# A minibinder against a DUF3892 domain-containing protein

The binder covers a patch of its target, a DUF3892 domain-containing protein, centered on one face of a helix and a nearby loop, with a strand along the edge. The helix mixes hydrophobic and polar side chains, while the loop offers a leucine, a proline and backbone groups that can form hydrogen bonds.

Target sequence: MSVSKITHIRLSGESSELTDKITHVKLSDDTVETVAQVVLYIDKENKYYYVDASGARIEVESVHPTGKLPYIRTKLNATTKDNLLNLPTF

Starting binder, a three-helix protein of 63 residues: NETQKEKDIREIIEAYARMIKRGELSDEAIKMVIALLREAFENGDISSRVYLDLLEILAKALQ

This is the structural model for those sequences.
């Protein structure tokens, strides 16, 4: 089991309001992973987090929608806007 | 001998191929799978041999 910090995101160039547009992440050790690799490792019980503007660690989860490829999002209640999209892009 | 990244990409593509065989992915999602595999090859993350092996797996899933 590993714990990885996401510091940057890459978007597909579509609307930035949904985390299913995240294609790649950059980790604190400068490693770049595709969202598919992150999902693979989350599903194998490795943990990913990011740090929000307040300095809080926020856990990331995988999502397996019907008819679409898996993606990642903030592990939040249903009414909270996803703060992953606020991370710097690269 | 495959690198760890090649092993991960193979595992990912094989999982997507099973979803395709079961009719669980839309046509748009299938196009994204093919694009993701092509990107992995173009970026040098997988060898040409691994790329061709995984293309064959996807092709069989689409039959």
């Amino acid at each position: 089991m590993s714990v990885s910090k996401i510091t940057h995101i890459r978007l597909s160039g579509e609307s930035s309001e949904l985390t299913d547009k995240i294609t790649h992440v950059k980790l604190s050790d400068d490693t770049v992973e595709t969202v598919a690799q992150v999902v693979l490792y989350i599903d194998k019980e490795n943990k990913y987090y990011y740090v929000d503007a307040s300095g809080a660690r926020i856990e990331v989860e995988s999502v397996h929608p019907t008819g679409k490829l898996p993606y990642i999002r903030t592990k939040l209640n249903a009414t909270t806007k996803d703060n992953l999209l606020n991370l710097p892009t690269f | 001998n495959e690198t760890q990244k090649e092993k991960d990409i193979r595992e990912i593509i094989e999982a997507y191929a099973r979803m395709i065989k079961r009719g669980e992915l839309s046509d748009e999602a299938i196009k994204m799978v093919i694009a993701l595999l092509r990107e992995a090859f173009e970026n040098g993350d997988i060898s040409s041999r691994v790329y061709l092996d995984l293309l064959e797996i996807l092709a069989k899933a689409l039959q």

All structures and binding outcomes here are computed predictions, not laboratory measurements.

At the start, Asp8, Glu11 and Ile12 of the binder's first helix lie against the target helix. Binder residues Tyr16, Leu25, Ala29, Met32 and Val33 surround Leu69 of the target loop, and binder Glu24 and Ser26 hydrogen-bond to the backbone of target Gly67. Each design is made from the best one so far, called the template, and is compared with it.

## The binder's second helix

What consequence does Glu39Thr have for binding to the target? Binding is predicted to become weaker. Glu39, on the binder's second helix, forms a hydrogen bond with target His24, whereas threonine makes no lasting contact. The shorter side chain probably cannot reach a partner that this template uses. Glu39 stays.

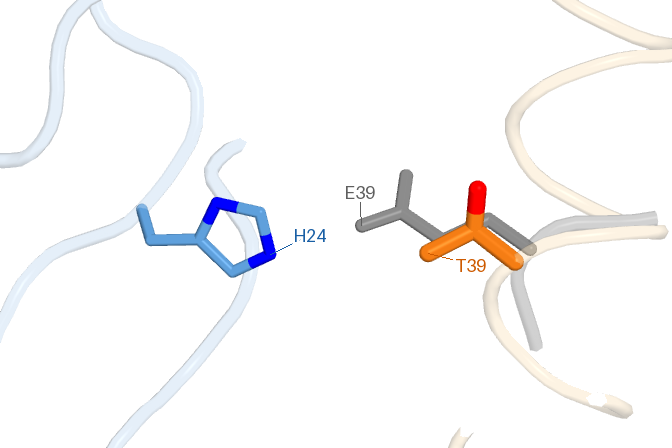
Glu39Thr beside target His24, with the old side chain in gray, the new one in orange and the target in blue. In every panel, a dashed line is a polar contact in that particular model; the discussion ignores those that don't recur across predictions.

What is the expected outcome of Ala29Asp relative to the template? Binding is likely to be severely impaired. Binder Ala29 rests against target Leu69, and with aspartate there the binder has no reliably predicted placement. A larger, charged group is presumably hard to accommodate next to a hydrophobic side chain. The template is unchanged.

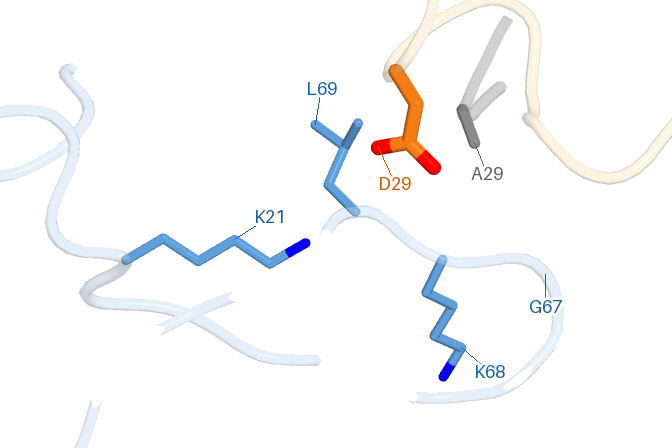
Ala29Asp with target Lys21, Gly67, Lys68 and Leu69.

## The binder's first helix and the rim around target Leu69

How does Ile12Leu/Met32Ser change affinity for the target? It lowers predicted affinity sharply. In the template, binder Ile12 sits against Ala36, Gln37 and Leu40 of the target helix, and binder Met32 leans on target Leu69. The double mutant yields no dependable model of the complex, so its contacts are unknown and the loss cannot be assigned to either mutation. Neither is kept.

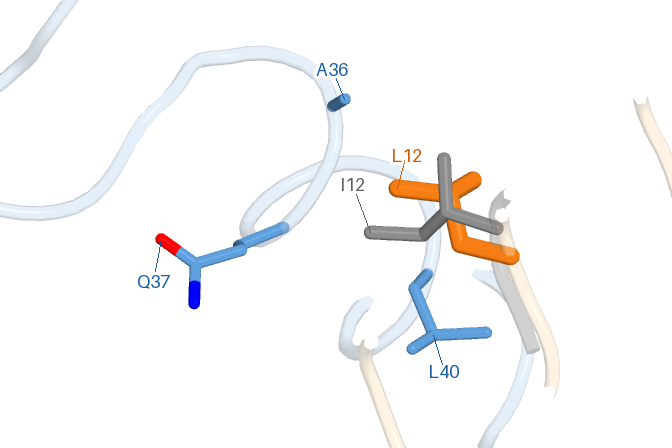
Ile12Leu with target Ala36, Gln37 and Leu40.

What does Ile12Val alone do to binding? Predicted binding becomes much weaker. Valine keeps the branching of isoleucine and has just one carbon fewer, yet the binder can no longer be placed with confidence. This suggests that the patch formed by target Ala36, Gln37 and Leu40 needs to be filled closely. Ile12 stays.

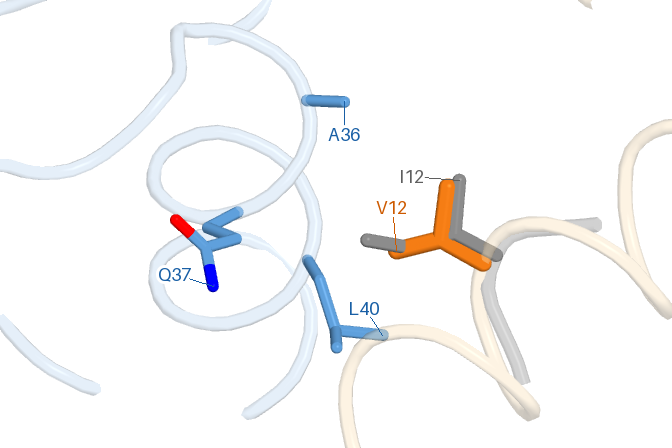
Ile12Val with target Ala36, Gln37 and Leu40.

How is Lys7Arg expected to compare with the template? Predicted binding is comparable. Position 7 lies on the binder's first helix, but neither lysine nor arginine holds a contact with the target, and the exchange preserves the positive charge. The template keeps Lys7.

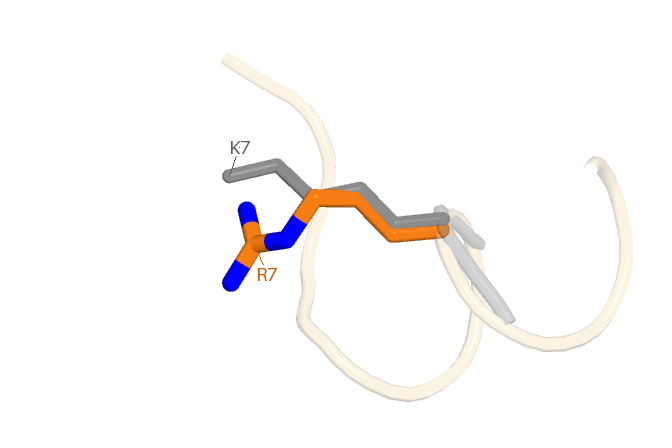
Lys7Arg, with no target residue near enough to be drawn.

How does Met32Gln change affinity? It is predicted to raise it. Methionine on the binder's second helix packs against target Leu69, while glutamine only grazes it, so the contacts do not explain the gain. One possibility is that this site is partly exposed to water and suits a long polar side chain. This design becomes the template.

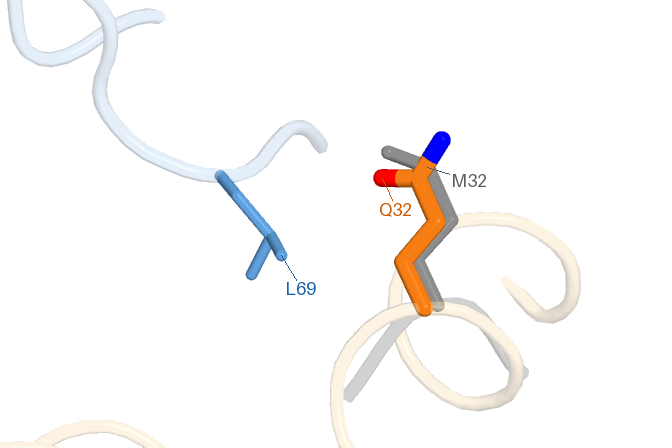
Met32Gln beside target Leu69.

## The binder's acidic side chains

What consequence does Glu11Leu have for binding? Modelled binding becomes far weaker. Glu11, on the binder's first helix, lies against target Leu40 and forms a salt bridge with target Lys44. Leucine only brushes those residues. It cannot pair with the lysine's charge and apparently supplies no packing to compensate, so Glu11 stays.

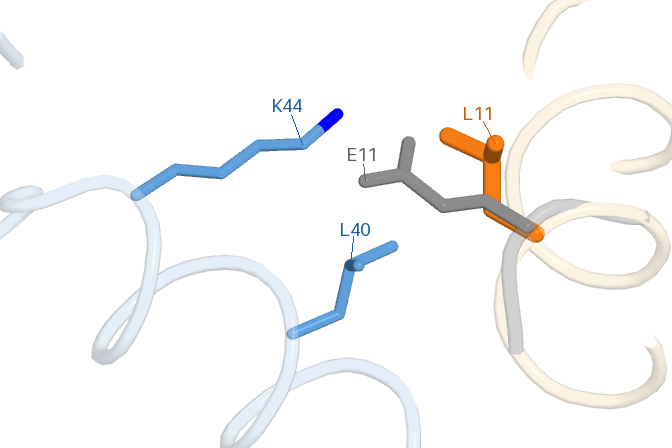
Glu11Leu with target Leu40 and Lys44.

What outcome is expected of Glu39Asn? Binding is likely to be comparable to the template's. Binder Glu39 now makes only glancing contact with target His24, and asparagine makes none that persists. Threonine here was costly when there was a hydrogen bond to lose, but in this template there seems to be little at stake. The mutation is not carried forward.

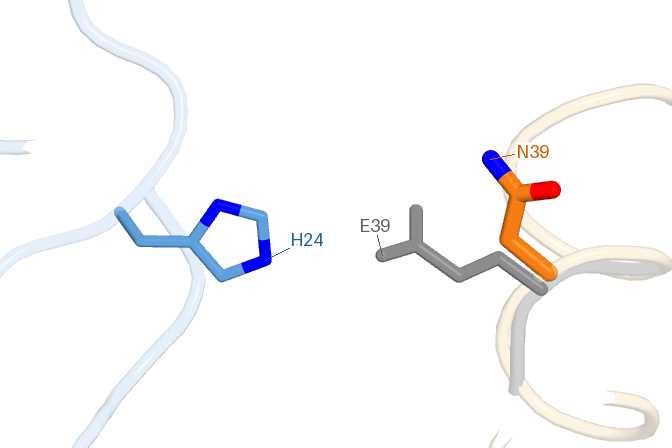
Glu39Asn beside target His24.

How does Asp8Ala affect affinity? Computed affinity falls steeply. Asp8, on the binder's first helix, packs against target Leu40 and Tyr41 and hydrogen-bonds to that tyrosine, whereas alanine merely skims target Gln37. Elsewhere, binder Ile12 loses target Leu40, and binder Met19 replaces Tyr16 against target Pro70. These shifts suggest that the aspartate helps position the whole helix, and it is retained.

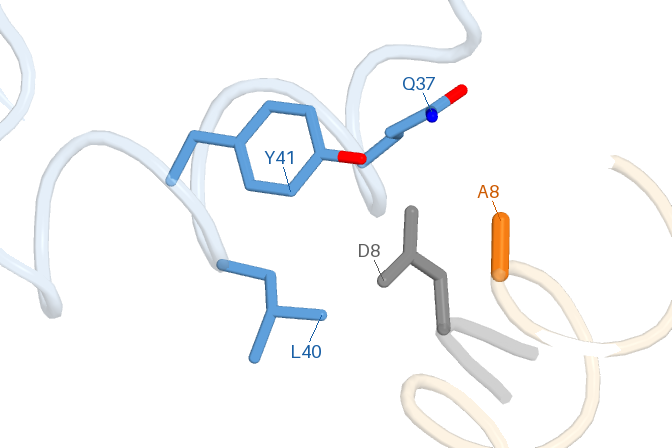
Asp8Ala with target Gln37, Leu40 and Tyr41.

## Around the target loop

What does Leu25Val/Gln32Ile do to binding? Binding is predicted to weaken. Leu25, in the binder's loop, packs against target Leu69, but the shorter valine hardly reaches that residue or target Gly67. Binder Ser26 also loses its hydrogen bonds to the Gly67 backbone. Binder Ile32 does pack against Leu69, more fully than glutamine. A loosened binder loop could explain the result, although the two mutations are not separated. Both are dropped.

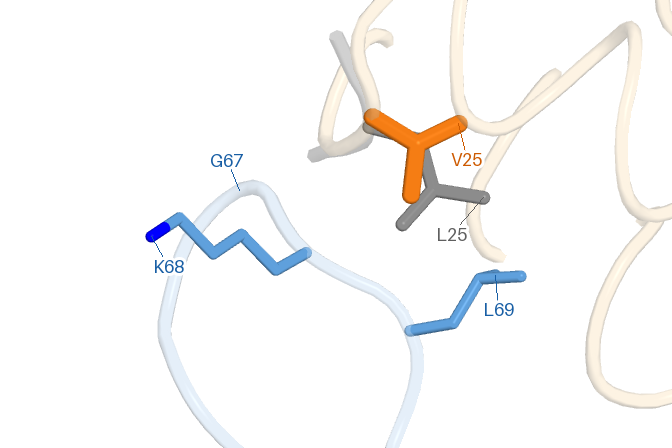
Leu25Val with target Gly67, Lys68 and Leu69.

How is Gln32Met/Leu55Met expected to fare against the template? Predicted binding is impaired. Binder Met32 regains its packing against target Leu69, while position 55, on the third helix, makes no stable target contact with either side chain. The result agrees with the earlier preference for glutamine over methionine at 32, though Leu55Met may also contribute. The template stands.

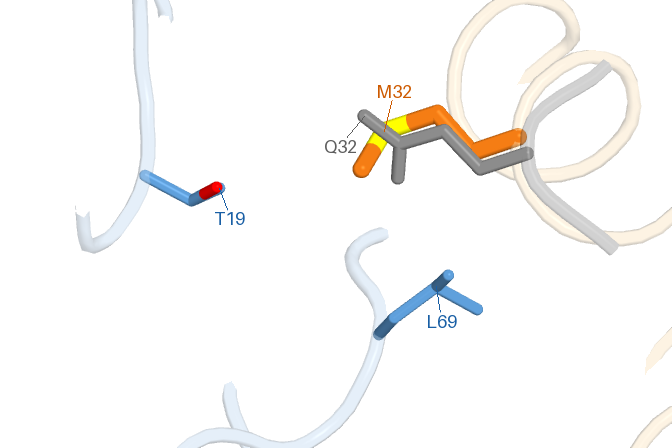
Gln32Met with target Thr19 and Leu69.

## From the target strand across to the loop

How does Ile9Tyr/Tyr16Trp change affinity? It raises predicted affinity. Both positions are on the binder's first helix. Ile9 has no regular partner on the target, whereas Tyr9 hydrogen-bonds to Thr34 on the target strand. Trp16 keeps the old tyrosine's contacts with target Leu69 and Pro70, and its larger ring also reaches target Ala36.

The backbone hydrogen bond between binder Glu24 and target Gly67 is lost, but the new contacts appear to outweigh it. Neither mutation can be credited alone, and both enter the template.

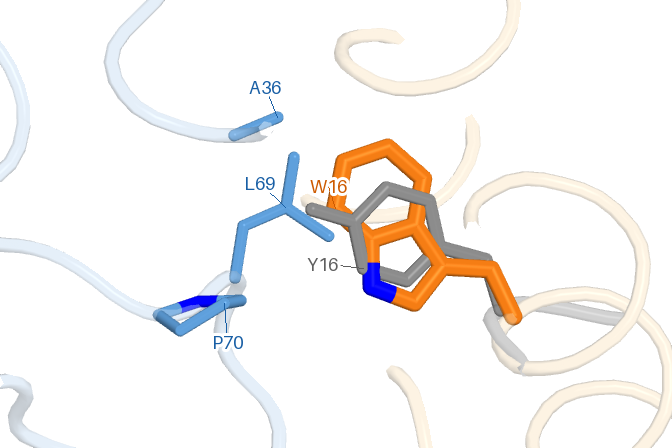
Tyr16Trp with target Ala36, Leu69 and Pro70.

What consequence does Glu24Leu have for binding? Computed binding becomes much weaker. Glutamate and leucine at this position in the binder's loop both just graze target Gly67, so direct contacts do not account for the drop. The neighboring binder residue Leu25 does lose its packing against target Leu69, which hints at a change in the loop's shape. Glu24 stays.

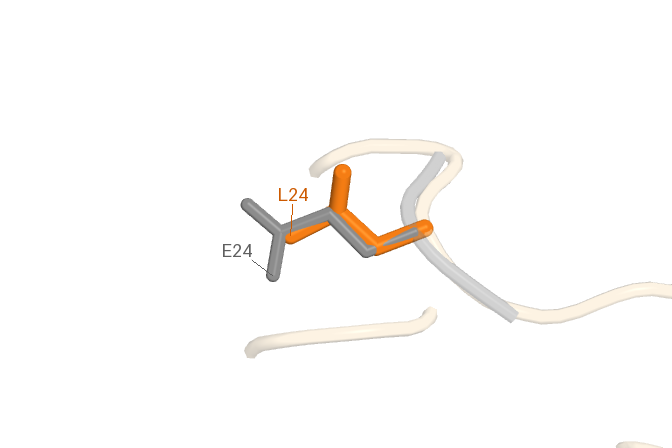
Glu24Leu, with no target residue close enough to be shown.

What is the expected outcome of Leu36Phe relative to the template? Binding is likely to improve. Leu36, on the binder's second helix, scarcely meets target Ala36, while phenylalanine packs against both Ala36 and Thr34 of the target. Binder Tyr9 adjusts too, packing against target Thr34 and Gln37 and moving its hydrogen bond from the former to the latter. The new ring plausibly fills space that leucine leaves open. This design becomes the template.

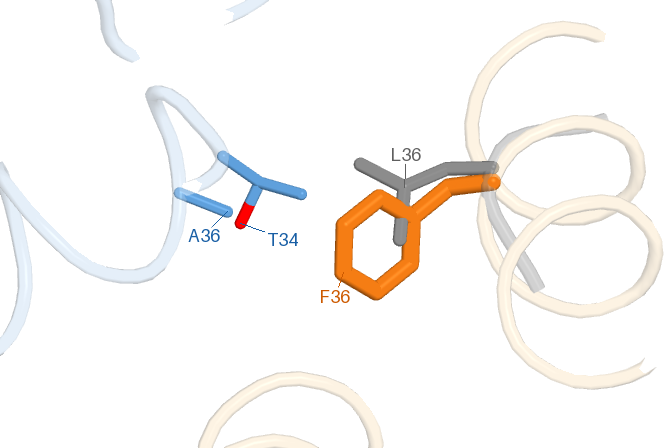
Binder Leu36Phe with target Thr34 and Ala36.

## The binder's loop and second helix

How does Glu24Asp/Gln32Lys change affinity? Predicted affinity is about the same. Binder Asp24 keeps the negative charge and the faint contact with target Gly67. Binder Gln32, which in this template packs against target Leu69, gives way to a lysine close to the like charge of target Lys21. Binder Tyr9 also loses its hydrogen bond to target Gln37. These apparent drawbacks do not show in the outcome, and the template remains as it is.

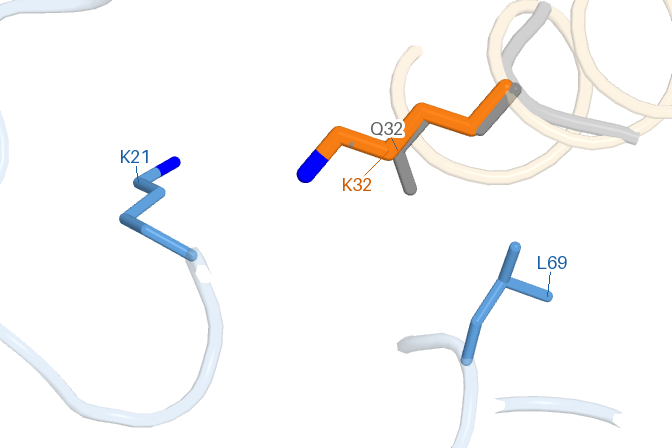
Gln32Lys with target Lys21 and Leu69.

What does Glu24Met/Val33Phe do to binding? Binding is predicted to become far weaker. In the template, binder Val33 packs against target Leu69 and binder Glu24 lightly touches target Gly67, but the mutant gives no trustworthy bound arrangement. Phenylalanine may crowd the target loop. However, a hydrophobic residue at 24 has already been costly alone, so either mutation could be responsible. Both are discarded.

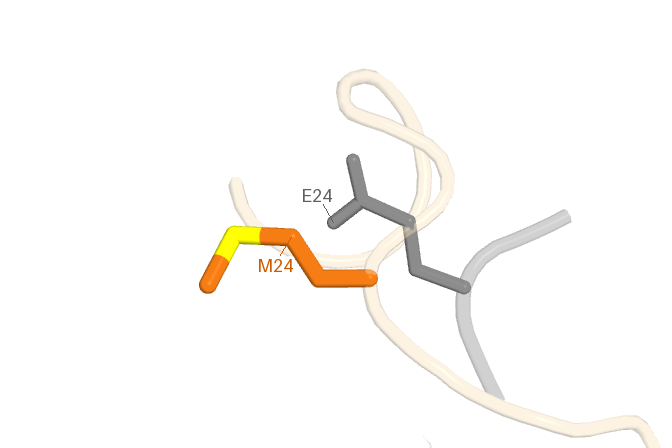
Glu24Met, with no target residue within drawing range.

How is Tyr9Arg/Val33Trp expected to compare with the template? Predicted binding is greatly impaired. The mutations replace the binder ring that lies against target Thr34 and Gln37 and put a very large side chain beside target Leu69. No convincing placement of the binder emerges. Crowding at binder position 33 would fit both this design and the previous one, but neither isolates it. Tyr9 and Val33 stay.

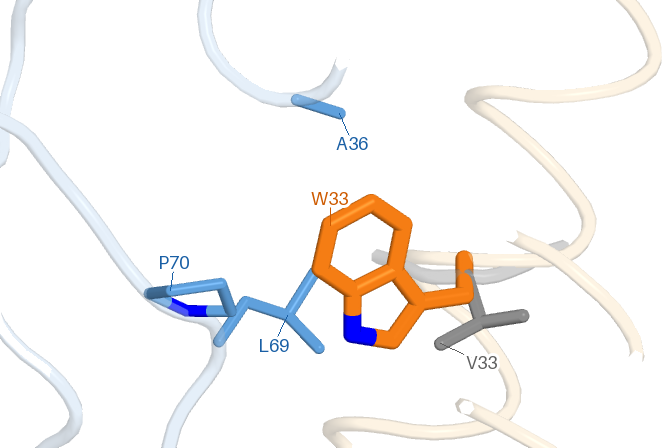
Val33Trp, laid onto the template's pose, with target Ala36, Leu69 and Pro70.

How does Ala29Asp change affinity in the present template? It lowers predicted affinity. Binder Ala29 packs against target Lys68 and Leu69, and aspartate keeps only Leu69. Binder Asp8 and Tyr9 lose their hydrogen bonds to target Gln37, and Tyr9 stops packing against target Thr34. Binder Leu25 gains packing with target Lys68, and binder Glu39 a hydrogen bond to target His24. The binder appears to shift to accommodate the aspartate, at a net cost, so Ala29 stays.

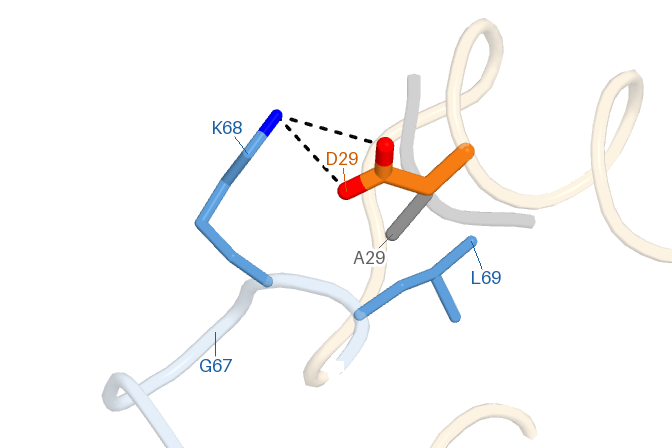
Ala29Asp with target Gly67, Lys68 and Leu69.

What consequence does Gln32Glu have for binding? Essentially none is predicted. Glutamate is close to glutamine in size, and both pack against target Leu69, which suggests that charge matters little at this binder position. The template keeps Gln32.

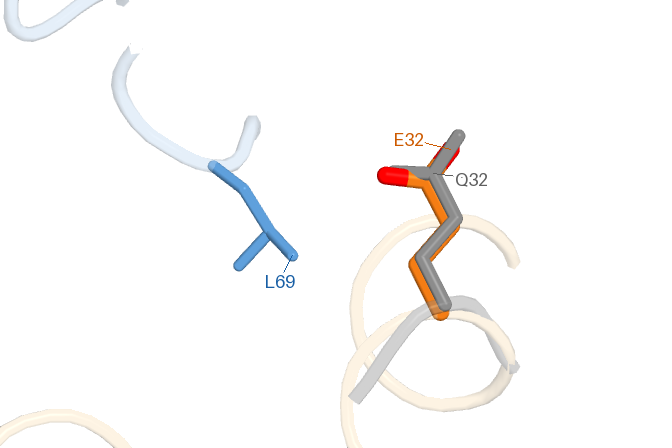
Gln32Glu beside target Leu69.

## The whole interface

The best design carries Ile9Tyr/Tyr16Trp/Met32Gln/Leu36Phe. It is predicted to bind far better than the starting binder, and its interface is modelled with confidence.

Its sequence: NETQKEKDYREIIEAWARMIKRGELSDEAIKQVIAFLREAFENGDISSRVYLDLLEILAKALQ

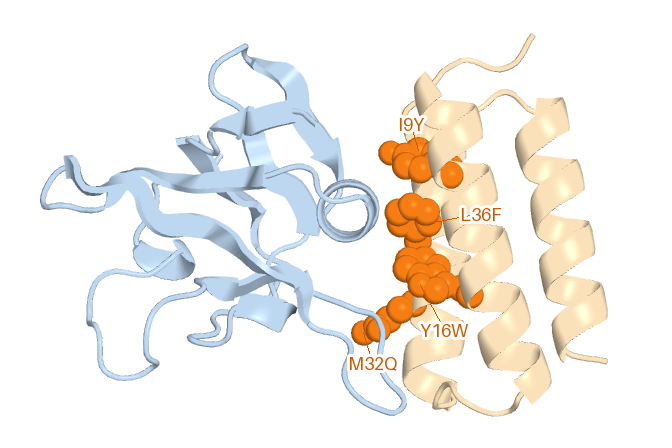
The whole complex, with the target in pale blue, the binder in pale orange and the side chains that differ from the start as orange spheres.

Against the target helix, the predictions favor a closely fitting isoleucine at binder position 12, supported by two acidic residues. Binder Asp8 hydrogen-bonds to target Gln37 and Tyr41, and binder Glu11 pairs with target Lys44. Around target Thr34 and Ala36 they favor aromatic side chains on the binder: Phe36, which helps as a single mutation, and Tyr9 and Trp16, which help as a pair.

At the target loop, they favor keeping binder Leu25, Ala29 and Val33 around target Leu69, with binder Ser26 bonded to the backbone of target Gly67. Binder position 32 does best with a long polar side chain, and position 24 with an acidic one, even though it makes little direct contact.

The binder mutations to avoid, by these predictions, are those that shorten Ile12, put aspartate at 29, or replace the acids at 8, 11 or 24 with hydrophobic residues. Large rings at 33 and a shorter side chain at 25 also look unfavorable, although they appear only alongside other mutations.